# Fitting an antibody to BUsg_244

How does an antibody grip a surface where oily side chains lie among charged ones? It must cover the former without stripping water from the latter and leaving them partnerless. Our target, the UPF0125 protein BUsg_244 from Buchnera aphidicola, poses this problem across helices and adjoining loops.

Target sequence: MNIIKVKVVYALPDIQYIKEVHIDSNSTVKDAILASNLLNTVKNIQFYKNNVGIYNKLVHLNENVKNGDRIEIYRNLIIDPKERRRKRSNICLKK

Starting antibody Fv: VH: QVQLVQSGAEVKKPGASVKVSCKAFGYNSTTYFIHWVRQAPGQGLEWVGWIYPKLGVTNYAQKFQGRVTMTRDTSISTAYMELSRLRSDDTAVYYCARAKDDYQAFDIWGQGTMVTVSS VL: DIQMTQSPSSVSASVGDRVTIACRASESIDNYLNWYQQRPGKAPQLLIYAASTLESGVPSRFSGSGSGTDFTLTINSLQPEDFATYYCQQTDETPTTFGGGTKLEIK

Computed backbone of the complex, before any changes:
């Protein structure tokens, strides 16, 4: 029955959204993102599309959060056709 | 068996409110989104919004903002949609549907609730 | 909002025919495209998600293809139970939106 504080962050080139949320200590990354209300605030965020990280490490939505965590929702890349071709030849990591 | 069971048909007058229930069976209902979708007679599907039952967090289509309220009672695995200030063009079958996290595909649908608004 | 356009709005076909139904998005939705079947008087049922992945229990005569803006549902060797209305849905961005539907009628 413990309440913890975490931050949920989404950064665009011109603006940064930072939400402090108070959630149960057994909450997941998914719960924190939903509690932040960013899905109602920012049109292009979807928890099932955007990669999410804590301290520069990708995390799964089902992972538990800890008090003081900074949860970063990463921006989806907008890739022009030329860059998309390069990206496909360099299969990345999103583990 | 996994299923969603909705409350029965409603007939309302313009200006009234309606509250439709959607009870979940056979799965842990708190961590799946419940979406509400309506279908006017002879028409296509229109998204109303979703609720995340674990937290009670909601997201509504702009068209319904200010007139729709989605709630839940997790102790009975039930989600609710209330639509106020009804008009004749709110006449529709209202569906609840469970969404997978991946691709937000609606894999389980309730049977639908006909709401008729007439003077 | 992303608009989804289905064509044709209706199609008349015989048992055993192959039918294709098109769905076009007003902007790229990658593969965030789902297909539903709705029989008269019934709730929709999920057929395909992620543009091409068959939902469990859906017959293999159904297939989906496409990415970006142009998508196709194909039904091979139509059966009597396939005469229904078909809807596409994008889930790339909020609000999720549906195509106008394609009614498949018996000839």
């Amino acid at each position: 029955m413990n309440i913890i504080k975490v931050k949920v962050v989404y950064a665009l080139p011109d603006i940064q959204y930072i939400k402090e949320v108070h959630i149960d200590s057994n909450s997941t990354v998914k719960d924190a993102i939903l509690a932040s209300n960013l899905l109602n605030t920012v049109k292009n965020i979807q928890f099932y599309k955007n990669n999410v990280g804590i301290y520069n490490k990708l995390v799964h939505l089902n992972e538990n959060v800890k008090n003081g965590d900074r949860i970063e929702i990463y921006r989806n890349l907008i890739i022009d056709p030329k860059e998309r071709r390069r990206k496909r030849s360099n299969i990345c990591l999103k583990k | 068996q996994v299923q969603l069971v909705q409350s029965g048909a409603e007939v309302k007058k313009p200006g009234a409110s309606v509250k439709v229930s959607c009870k979940a069976f056979g799965y842990n209902s708190t961590t799946y989104f419940i979406h509400w979708v309506r279908q006017a007679p002879g028409q296509g599907l229109e998204w109303v919004g979703w609720i995340y039952p674990k937290l009670g967090v909601t997201n509504y289509a702009q068209k319904f903002q200010g007139r729709v309220t989605m709630t839940r009672d997790t102790s009975i695995s039930t989600a609710y949609m209330e639509l106020s200030r009804l008009r004749s063009d709110d006449t529709a079958v209202y569906y609840c549907a469970r969404a997978k996290d991946d691709y937000q595909a609606f894999d389980i649908w309730g049977q639908g609730t006909m709401v008729t608004v007439s003077s | 909002d992303i608009q989804m356009t289905q064509s044709p709005s209706s199609v008349s076909a015989s048992v055993g025919d192959r039918v294709t139904i098109a769905c076009r998005a007003s902007e790229s939705i990658d593969n965030y495209l789902n297909w539903y079947q709705q029989r008269p008087g019934k709730a929709p049922q999920l057929l395909i998600y992620a543009a091409s992945t068959l939902e469990s229990g859906v017959p293999s005569r159904f297939s989906g293809s496409g990415s970006g803006t142009d998508f196709t549902l194909t039904i091979n060797s139509l059966q009597p139970e396939d005469f229904a209305t078909y809807y596409c849905q994008q889930t790339d961005e909020t609000p999720t939106t549906f195509g106008g539907g394609t009614k498949l009628e018996i000839k």

Numbering runs sequentially along each chain. All structures here are predicted, and the binding outcomes are computed from them, not measured. Each trial edits the parent, meaning the best design so far.

## The hydrophobic patch and its charged borders

Trial 1. Heavy-chain Phe33 rests against target Leu34 and Phe47. Is binding impaired by F33L?

Prediction: Not at all; it is enhanced, and F33L is carried forward. Leu33 keeps only the Phe47 contact, while heavy-chain Trp50 reaches target Leu34 and heavy-chain Tyr52 settles against target Asp31. The smaller side chain may let its neighbours close in.

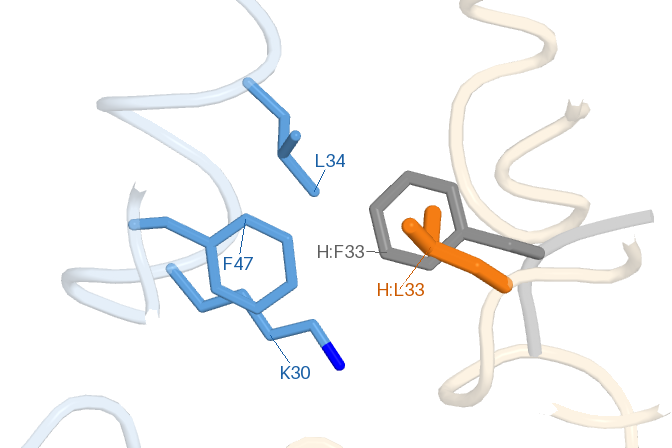
Heavy-chain F33L beside target Lys30, Leu34 and Phe47, with the old side chain gray, the new one orange and target residues blue. Dashes in these pictures mark polar contacts in a single prediction; some don't hold up in repeat predictions, and the text doesn't count them.

Trial 2. Heavy-chain Val57 touches target Leu34. Light-chain Glu55 has no steady contact, and light-chain Asp92 forms a salt bridge and a backbone hydrogen bond with target Lys49. Do heavy-chain V57I and light-chain E55Q and D92Y leave binding better or worse?

Prediction: Neither; it looks about equal, and the parent stays. Ile57 moves to target Ala35. Tyr92 keeps the backbone bond and adds a hydrogen bond to target Asn76, perhaps offsetting the lost salt bridge.

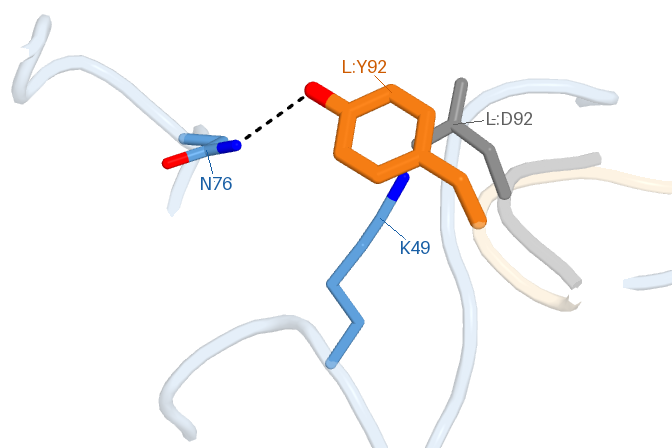
Light-chain D92Y with target Lys49 and Asn76.

Trial 3. Heavy-chain Asp101 pairs with target Lys30 and touches Phe47, while light-chain Asp92 and Glu93 pair with target Lys49 and Lys43. What follows from heavy-chain D101Y with light-chain D92Y and E93H?

Prediction: Greatly reduced binding. The antibody shifts, taking Tyr101 to target His60 and Leu61, Tyr92 to target Gln46, Asn76 and Ile78, and His93 to target Asn44. Losing three salt bridges probably outweighs these contacts, though no single edit can be blamed.

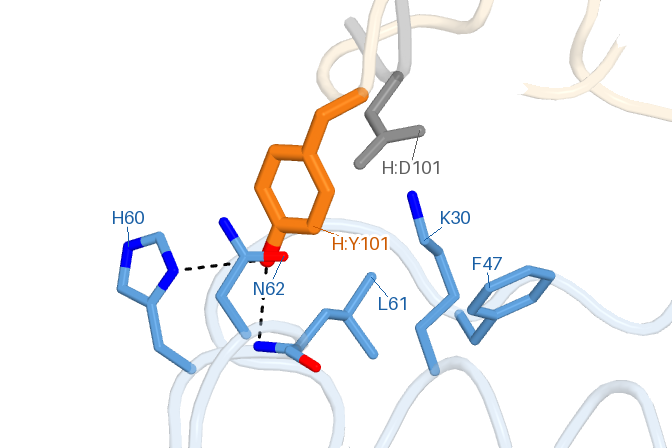
Heavy-chain D101Y with target Lys30, Phe47, His60 and Leu61.

## In and around the CDR1 loops

Trial 4. Light-chain Tyr32 lies against target Tyr48 and Lys49. Does Y32F favour binding or disfavour it?

Prediction: Neither, it seems. Phe32 keeps both contacts, suggesting that the hydroxyl adds little in this parent.

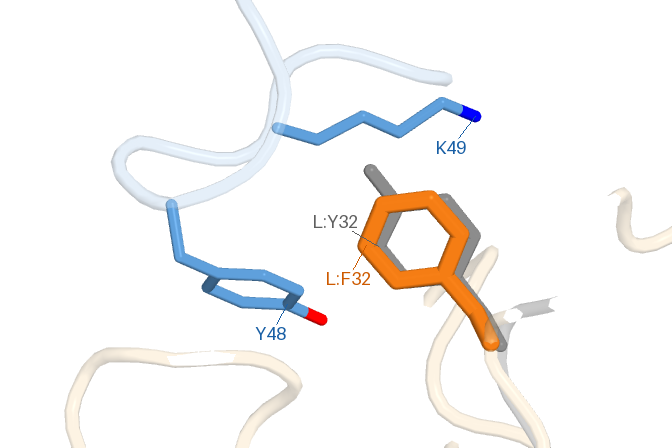
Light-chain Y32F with target Tyr48 and Lys49.

Trial 5. Heavy-chain Ile34 has no lasting contact with the target. Is binding impaired by I34M?

Prediction: No, it is preserved. Met34 also stays off the target. Elsewhere, light-chain Asp30 gains salt bridges to target Arg84 and Arg85, without evident benefit.

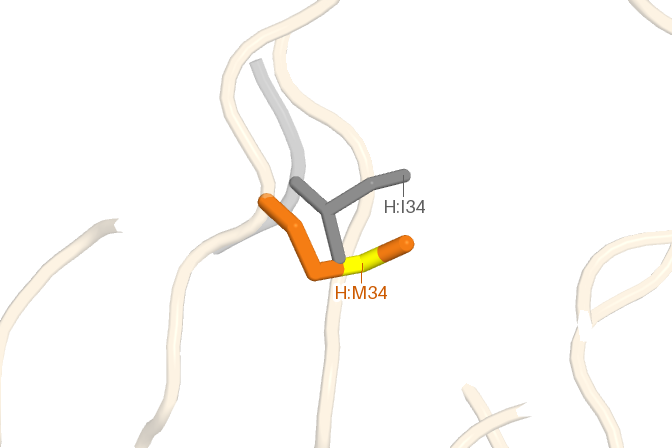
Heavy-chain I34M, with no target residue near enough to draw.

Trial 6. Heavy-chain Thr31 hydrogen-bonds through its backbone to target Lys30. Does T31S leave binding better or worse than the parent's?

Prediction: About equal. Ser31 keeps the bond, which presumably has no need of threonine's methyl group.

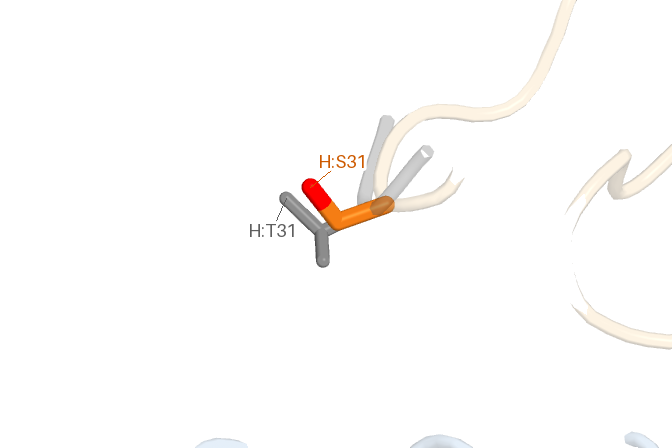
Heavy-chain T31S, with no target residue within drawing range.

Trial 7. Heavy-chain Tyr103 grazes target Tyr48, and light-chain Glu27 has no steady partner. What is the consequence of heavy-chain Y103W with light-chain E27Q?

Prediction: Essentially unaltered binding. Trp103 still only brushes Tyr48, and Gln27 remains free. The larger ring apparently finds little extra surface to cover.

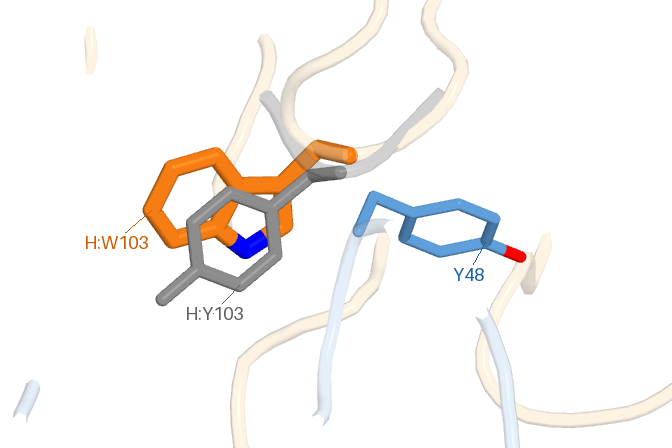
Heavy-chain Y103W with target Tyr48.

## The charged rim

Trial 8. Light-chain Glu27 and Ser28 lack steady contacts, while light-chain Glu93 pairs with target Lys43. Do E27D, S28D and E93D together favour binding or disfavour it?

Prediction: Neither, it seems. Asp27 reaches target Arg85, and Asp28 meets target Arg85, Arg86 and Arg88. The shorter Asp93 gives up its salt bridge and touches target Asn44, so gains and losses may cancel.

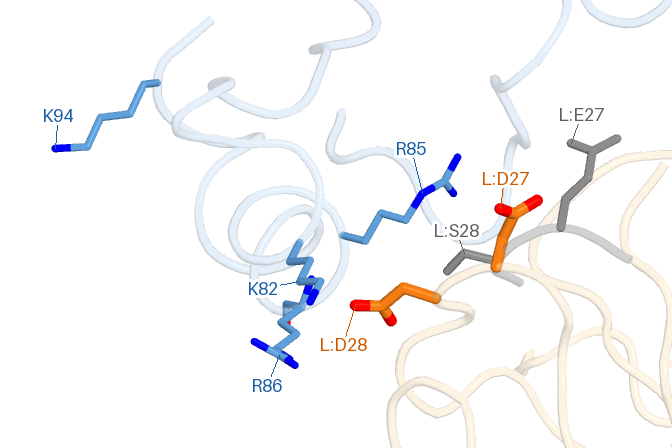
Light-chain S28D and E27D with target Lys82, Arg85, Arg86 and Lys94.

Trial 9. Heavy-chain Lys100 and light-chain Ser52 have no steady partners, and light-chain Asp92 pairs with target Lys49. Is binding impaired by heavy-chain K100E with light-chain S52D and D92Y?

Prediction: No, it is slightly enhanced, and all three edits join F33L in the parent. In a shifted pose, Glu100 forms a salt bridge with target Arg88, and Asp52 forms one with target Arg85. Tyr92 keeps the packing and backbone bond to Lys49. A better charge match with the arginines may explain the gain, but the edits are not tested separately.

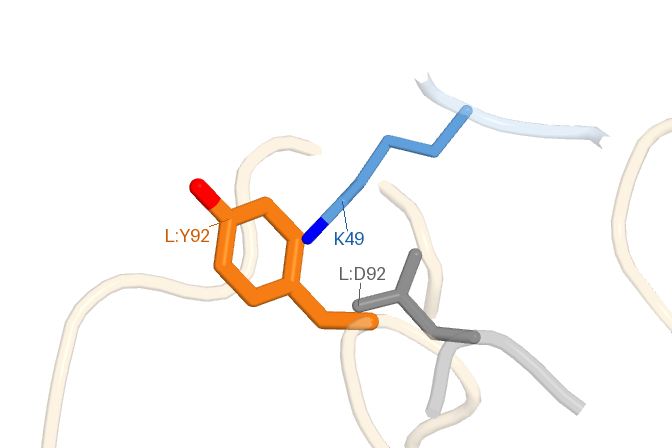
Light-chain D92Y with target Lys49.

## CDR-H3 and the target's aromatic loop

Trial 10. Heavy-chain Gln104 touches target Tyr48, and light-chain Tyr32 touches target Tyr48 and Lys49. Do heavy-chain Q104W and light-chain Y32Q leave binding better or worse?

Prediction: Neither; it looks about equal. The pose moves, and Trp104 lies against target Gln46 and Phe47, bonding to the latter's backbone, while Gln32 retains Tyr48. Heavy-chain Leu33 and Asp101 lose Phe47, so contacts seem mostly to be traded.

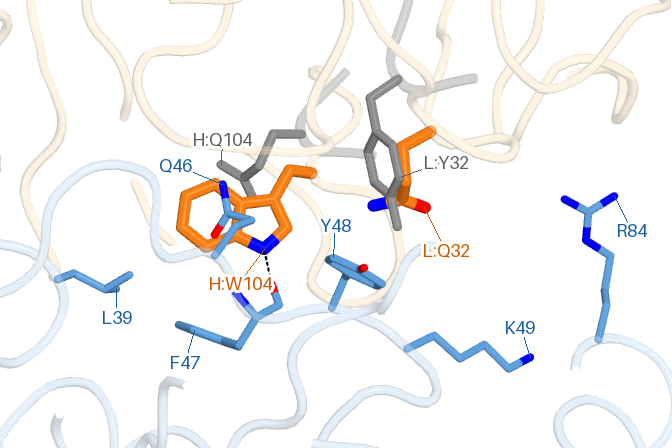
Heavy-chain Q104W and light-chain Y32Q with target Gln46, Phe47, Tyr48 and Lys49.

Trial 11. Heavy-chain Thr31 bonds through its backbone to target Lys30, and heavy-chain Phe106 makes no steady target contact. What do T31S and F106L together mean for binding?

Prediction: Little change. Ser31 keeps the bond, and Leu106 stays off the target. As the pose shifts, heavy-chain Asp102 pairs with target Arg85, but heavy-chain Trp50 and Val57 leave target Leu34, possibly an even exchange.

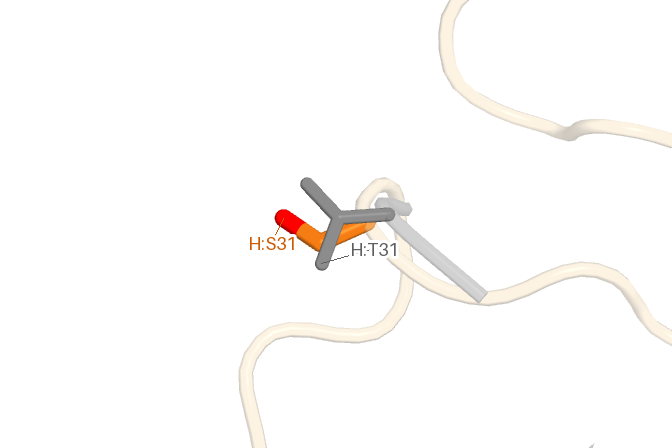
Heavy-chain T31S, with no target residue close enough to show.

Trial 12. Heavy-chain Phe106 has no steady target partner, and light-chain Tyr32 rests on target Tyr48 and Lys49. Does heavy-chain F106L with light-chain Y32F favour binding or disfavour it?

Prediction: It favours binding slightly, and both edits are carried forward. Leu106 still lacks a partner, but the antibody resettles with Phe32 on target Gln46 and Tyr48. Heavy-chain Leu33 and Asp101 leave target Phe47 for Leu34 and Leu61 respectively, and heavy-chain Asn59 bonds to the backbone of target Leu39. Neither edit brings a gain in its earlier setting, so the benefit may depend on the combination or on this parent.

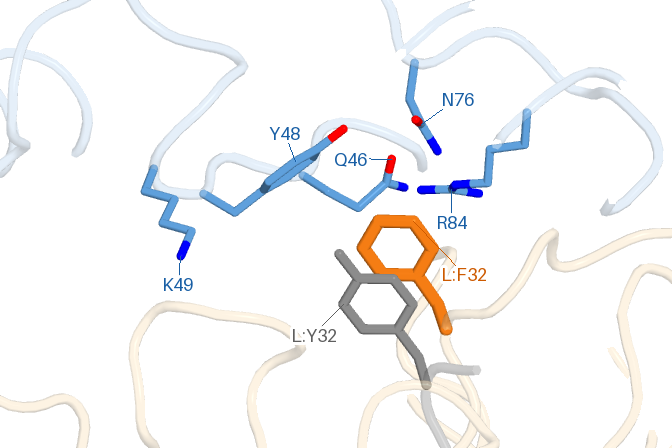
Light-chain Y32F with target Gln46, Tyr48 and Lys49.

## The light-chain edge and the CDR3 loops

Trial 13. Light-chain Asp30 only brushes target Asn76. Is binding impaired by D30E?

Prediction: No, it is preserved. Glu30 skims target Asn76 and Leu77, probably too lightly for its extra length to matter.

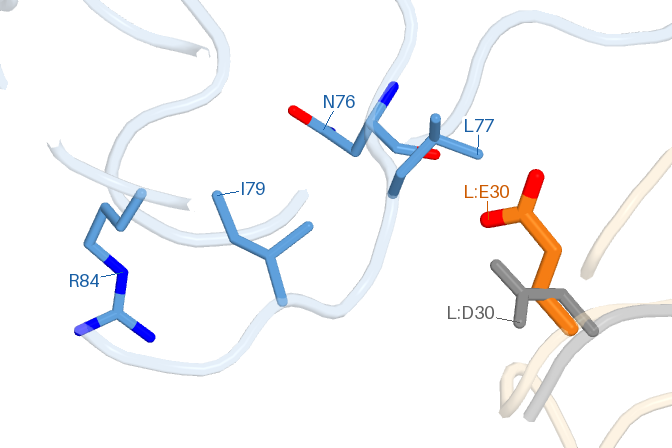
Light-chain D30E with target Asn76, Leu77, Ile79 and Arg84.

Trial 14. Light-chain Asn31 has no steady hold on the target. Does N31Q leave binding better or worse?

Prediction: Worse. Gln31 has no hold either, so its own contacts offer no explanation. The effect may be indirect: the pose shifts, heavy-chain Leu33 leaves target Leu34, and heavy-chain Trp50 and Asn59 lose target Leu39.

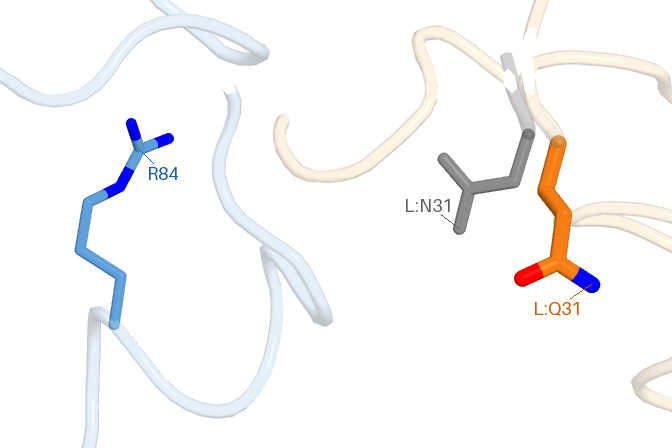
Light-chain N31Q with target Arg84.

Trial 15. Heavy-chain Asp102 touches target Tyr48 and bonds to the backbone of target Lys49. Light-chain Glu93 lies against target Lys43 and Asn44. What follows from heavy-chain D102M with light-chain E93S?

Prediction: Reduced binding. Met102 moves to target Arg84 and Arg85, and Ser93 makes only glancing contacts. In the altered pose, heavy-chain Trp50 also loses target Leu34 and Leu39. Either edit, or both, may loosen the hold on the target's loop.

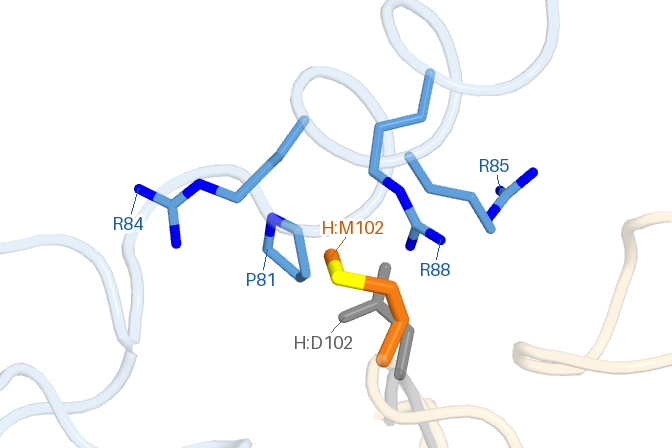
Heavy-chain D102M, with the old binder laid onto the new pose, beside target Pro81, Arg84, Arg85 and Arg88.

Trial 16. Heavy-chain Thr31 has its backbone bond to target Lys30, and light-chain Asp30 grazes target Asn76. Do heavy-chain T31S and light-chain D30S favour binding or disfavour it?

Prediction: Neither, it seems. The backbone bond survives, and Ser30 lightly brushes target Leu77, Ile78 and Ile79. A charge at this edge position appears dispensable.

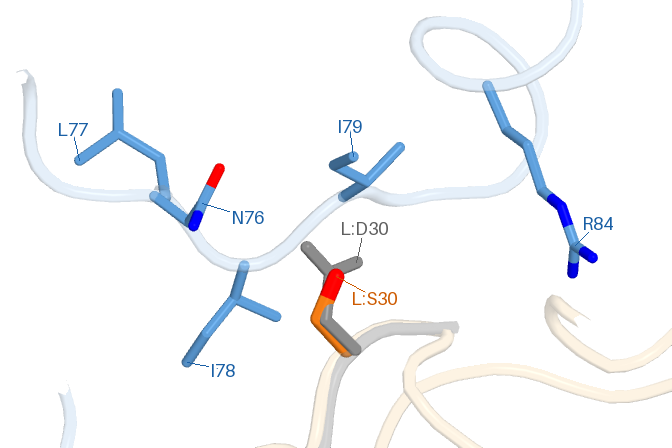
Light-chain D30S with target Asn76, Leu77, Ile78 and Ile79.

Trial 17. Light-chain Phe32 touches target Gln46 and Tyr48, light-chain Asp52 now lacks a steady partner, and light-chain Tyr92 holds Gln46 by packing and a backbone bond. Is binding impaired by the reversions F32Y, D52S and Y92D?

Prediction: Yes, impaired. Tyr32 and Asp92 return to target Lys49, restoring the salt bridge, while Ser52 stays free. However, heavy-chain Leu33 loses target Leu34, and heavy-chain Asn59 loses its bond to target Leu39. These light-chain residues may collectively influence how the heavy chain sits.

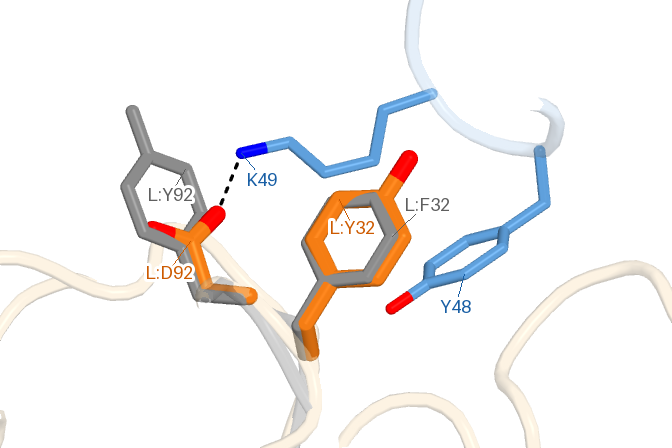
Light-chain Y92D and F32Y, with the old binder laid onto the new pose, beside target Tyr48 and Lys49.

Trial 18. Heavy-chain Asp101 forms a salt bridge with target Lys30 and touches target Leu61. Does D101Q leave binding better or worse?

Prediction: Far worse. Gln101 still hydrogen-bonds to Lys30, but the antibody shifts and heavy-chain contacts with target Leu34, Ala35 and Leu39 are lost. Since the variant with tyrosine here also fares very poorly, the negative charge is the likely anchor.

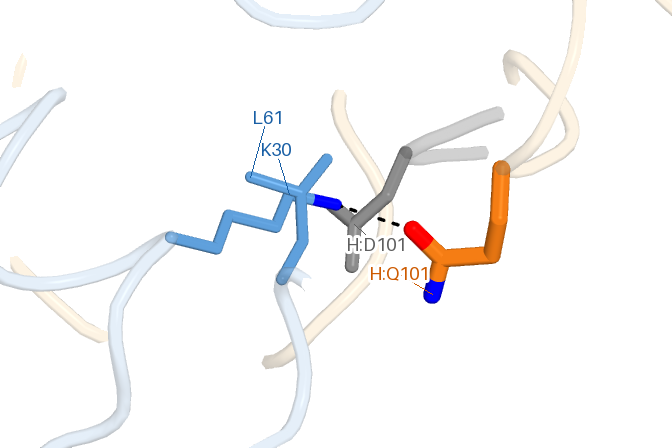
Heavy-chain D101Q with target Lys30 and Leu61.

## The whole interface

The best design comes from trial 12 and is predicted to bind far better than the start. It carries heavy-chain F33L, K100E and F106L, with light-chain Y32F, S52D and D92Y.

Final sequence: VH: QVQLVQSGAEVKKPGASVKVSCKAFGYNSTTYLIHWVRQAPGQGLEWVGWIYPKLGVTNYAQKFQGRVTMTRDTSISTAYMELSRLRSDDTAVYYCARAEDDYQALDIWGQGTMVTVSS VL: DIQMTQSPSSVSASVGDRVTIACRASESIDNFLNWYQQRPGKAPQLLIYAADTLESGVPSRFSGSGSGTDFTLTINSLQPEDFATYYCQQTYETPTTFGGGTKLEIK

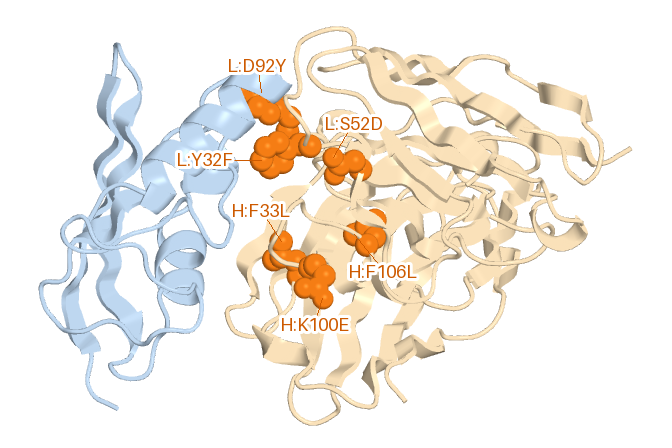
The final complex, with the target pale blue, the binder pale orange and side chains that differ from the start as orange spheres.

What does this target want? Most clearly, the predictions favour aspartate at heavy-chain 101, facing target Lys30. They also prefer leucine to phenylalanine at heavy-chain 33. In the confidently modelled final interface, this leucine joins heavy-chain Trp50, Tyr52 and Val57 around target Leu34. Heavy-chain Lys54 pairs with target Asp31, and heavy-chain Asn59 bonds to target Leu39 and Asn40, though neither position is tested by an edit.

Along the target loop from Lys43 to Lys49, the predictions favour aromatic light-chain Phe32 and Tyr92, together with acidic heavy-chain Asp102 and light-chain Glu93. That support comes from grouped edits. Acids at heavy-chain 100 and light-chain 52 may help, but their arginine contacts do not persist.

The predictions argue against neutralising heavy-chain Asp101, replacing heavy-chain Asp102 and light-chain Glu93 together, or lengthening light-chain Asn31 to glutamine. Extra salt bridges at the rim often bring no predicted gain, so judge each new contact by what happens to the grip on target Lys30, Leu34 and Leu39.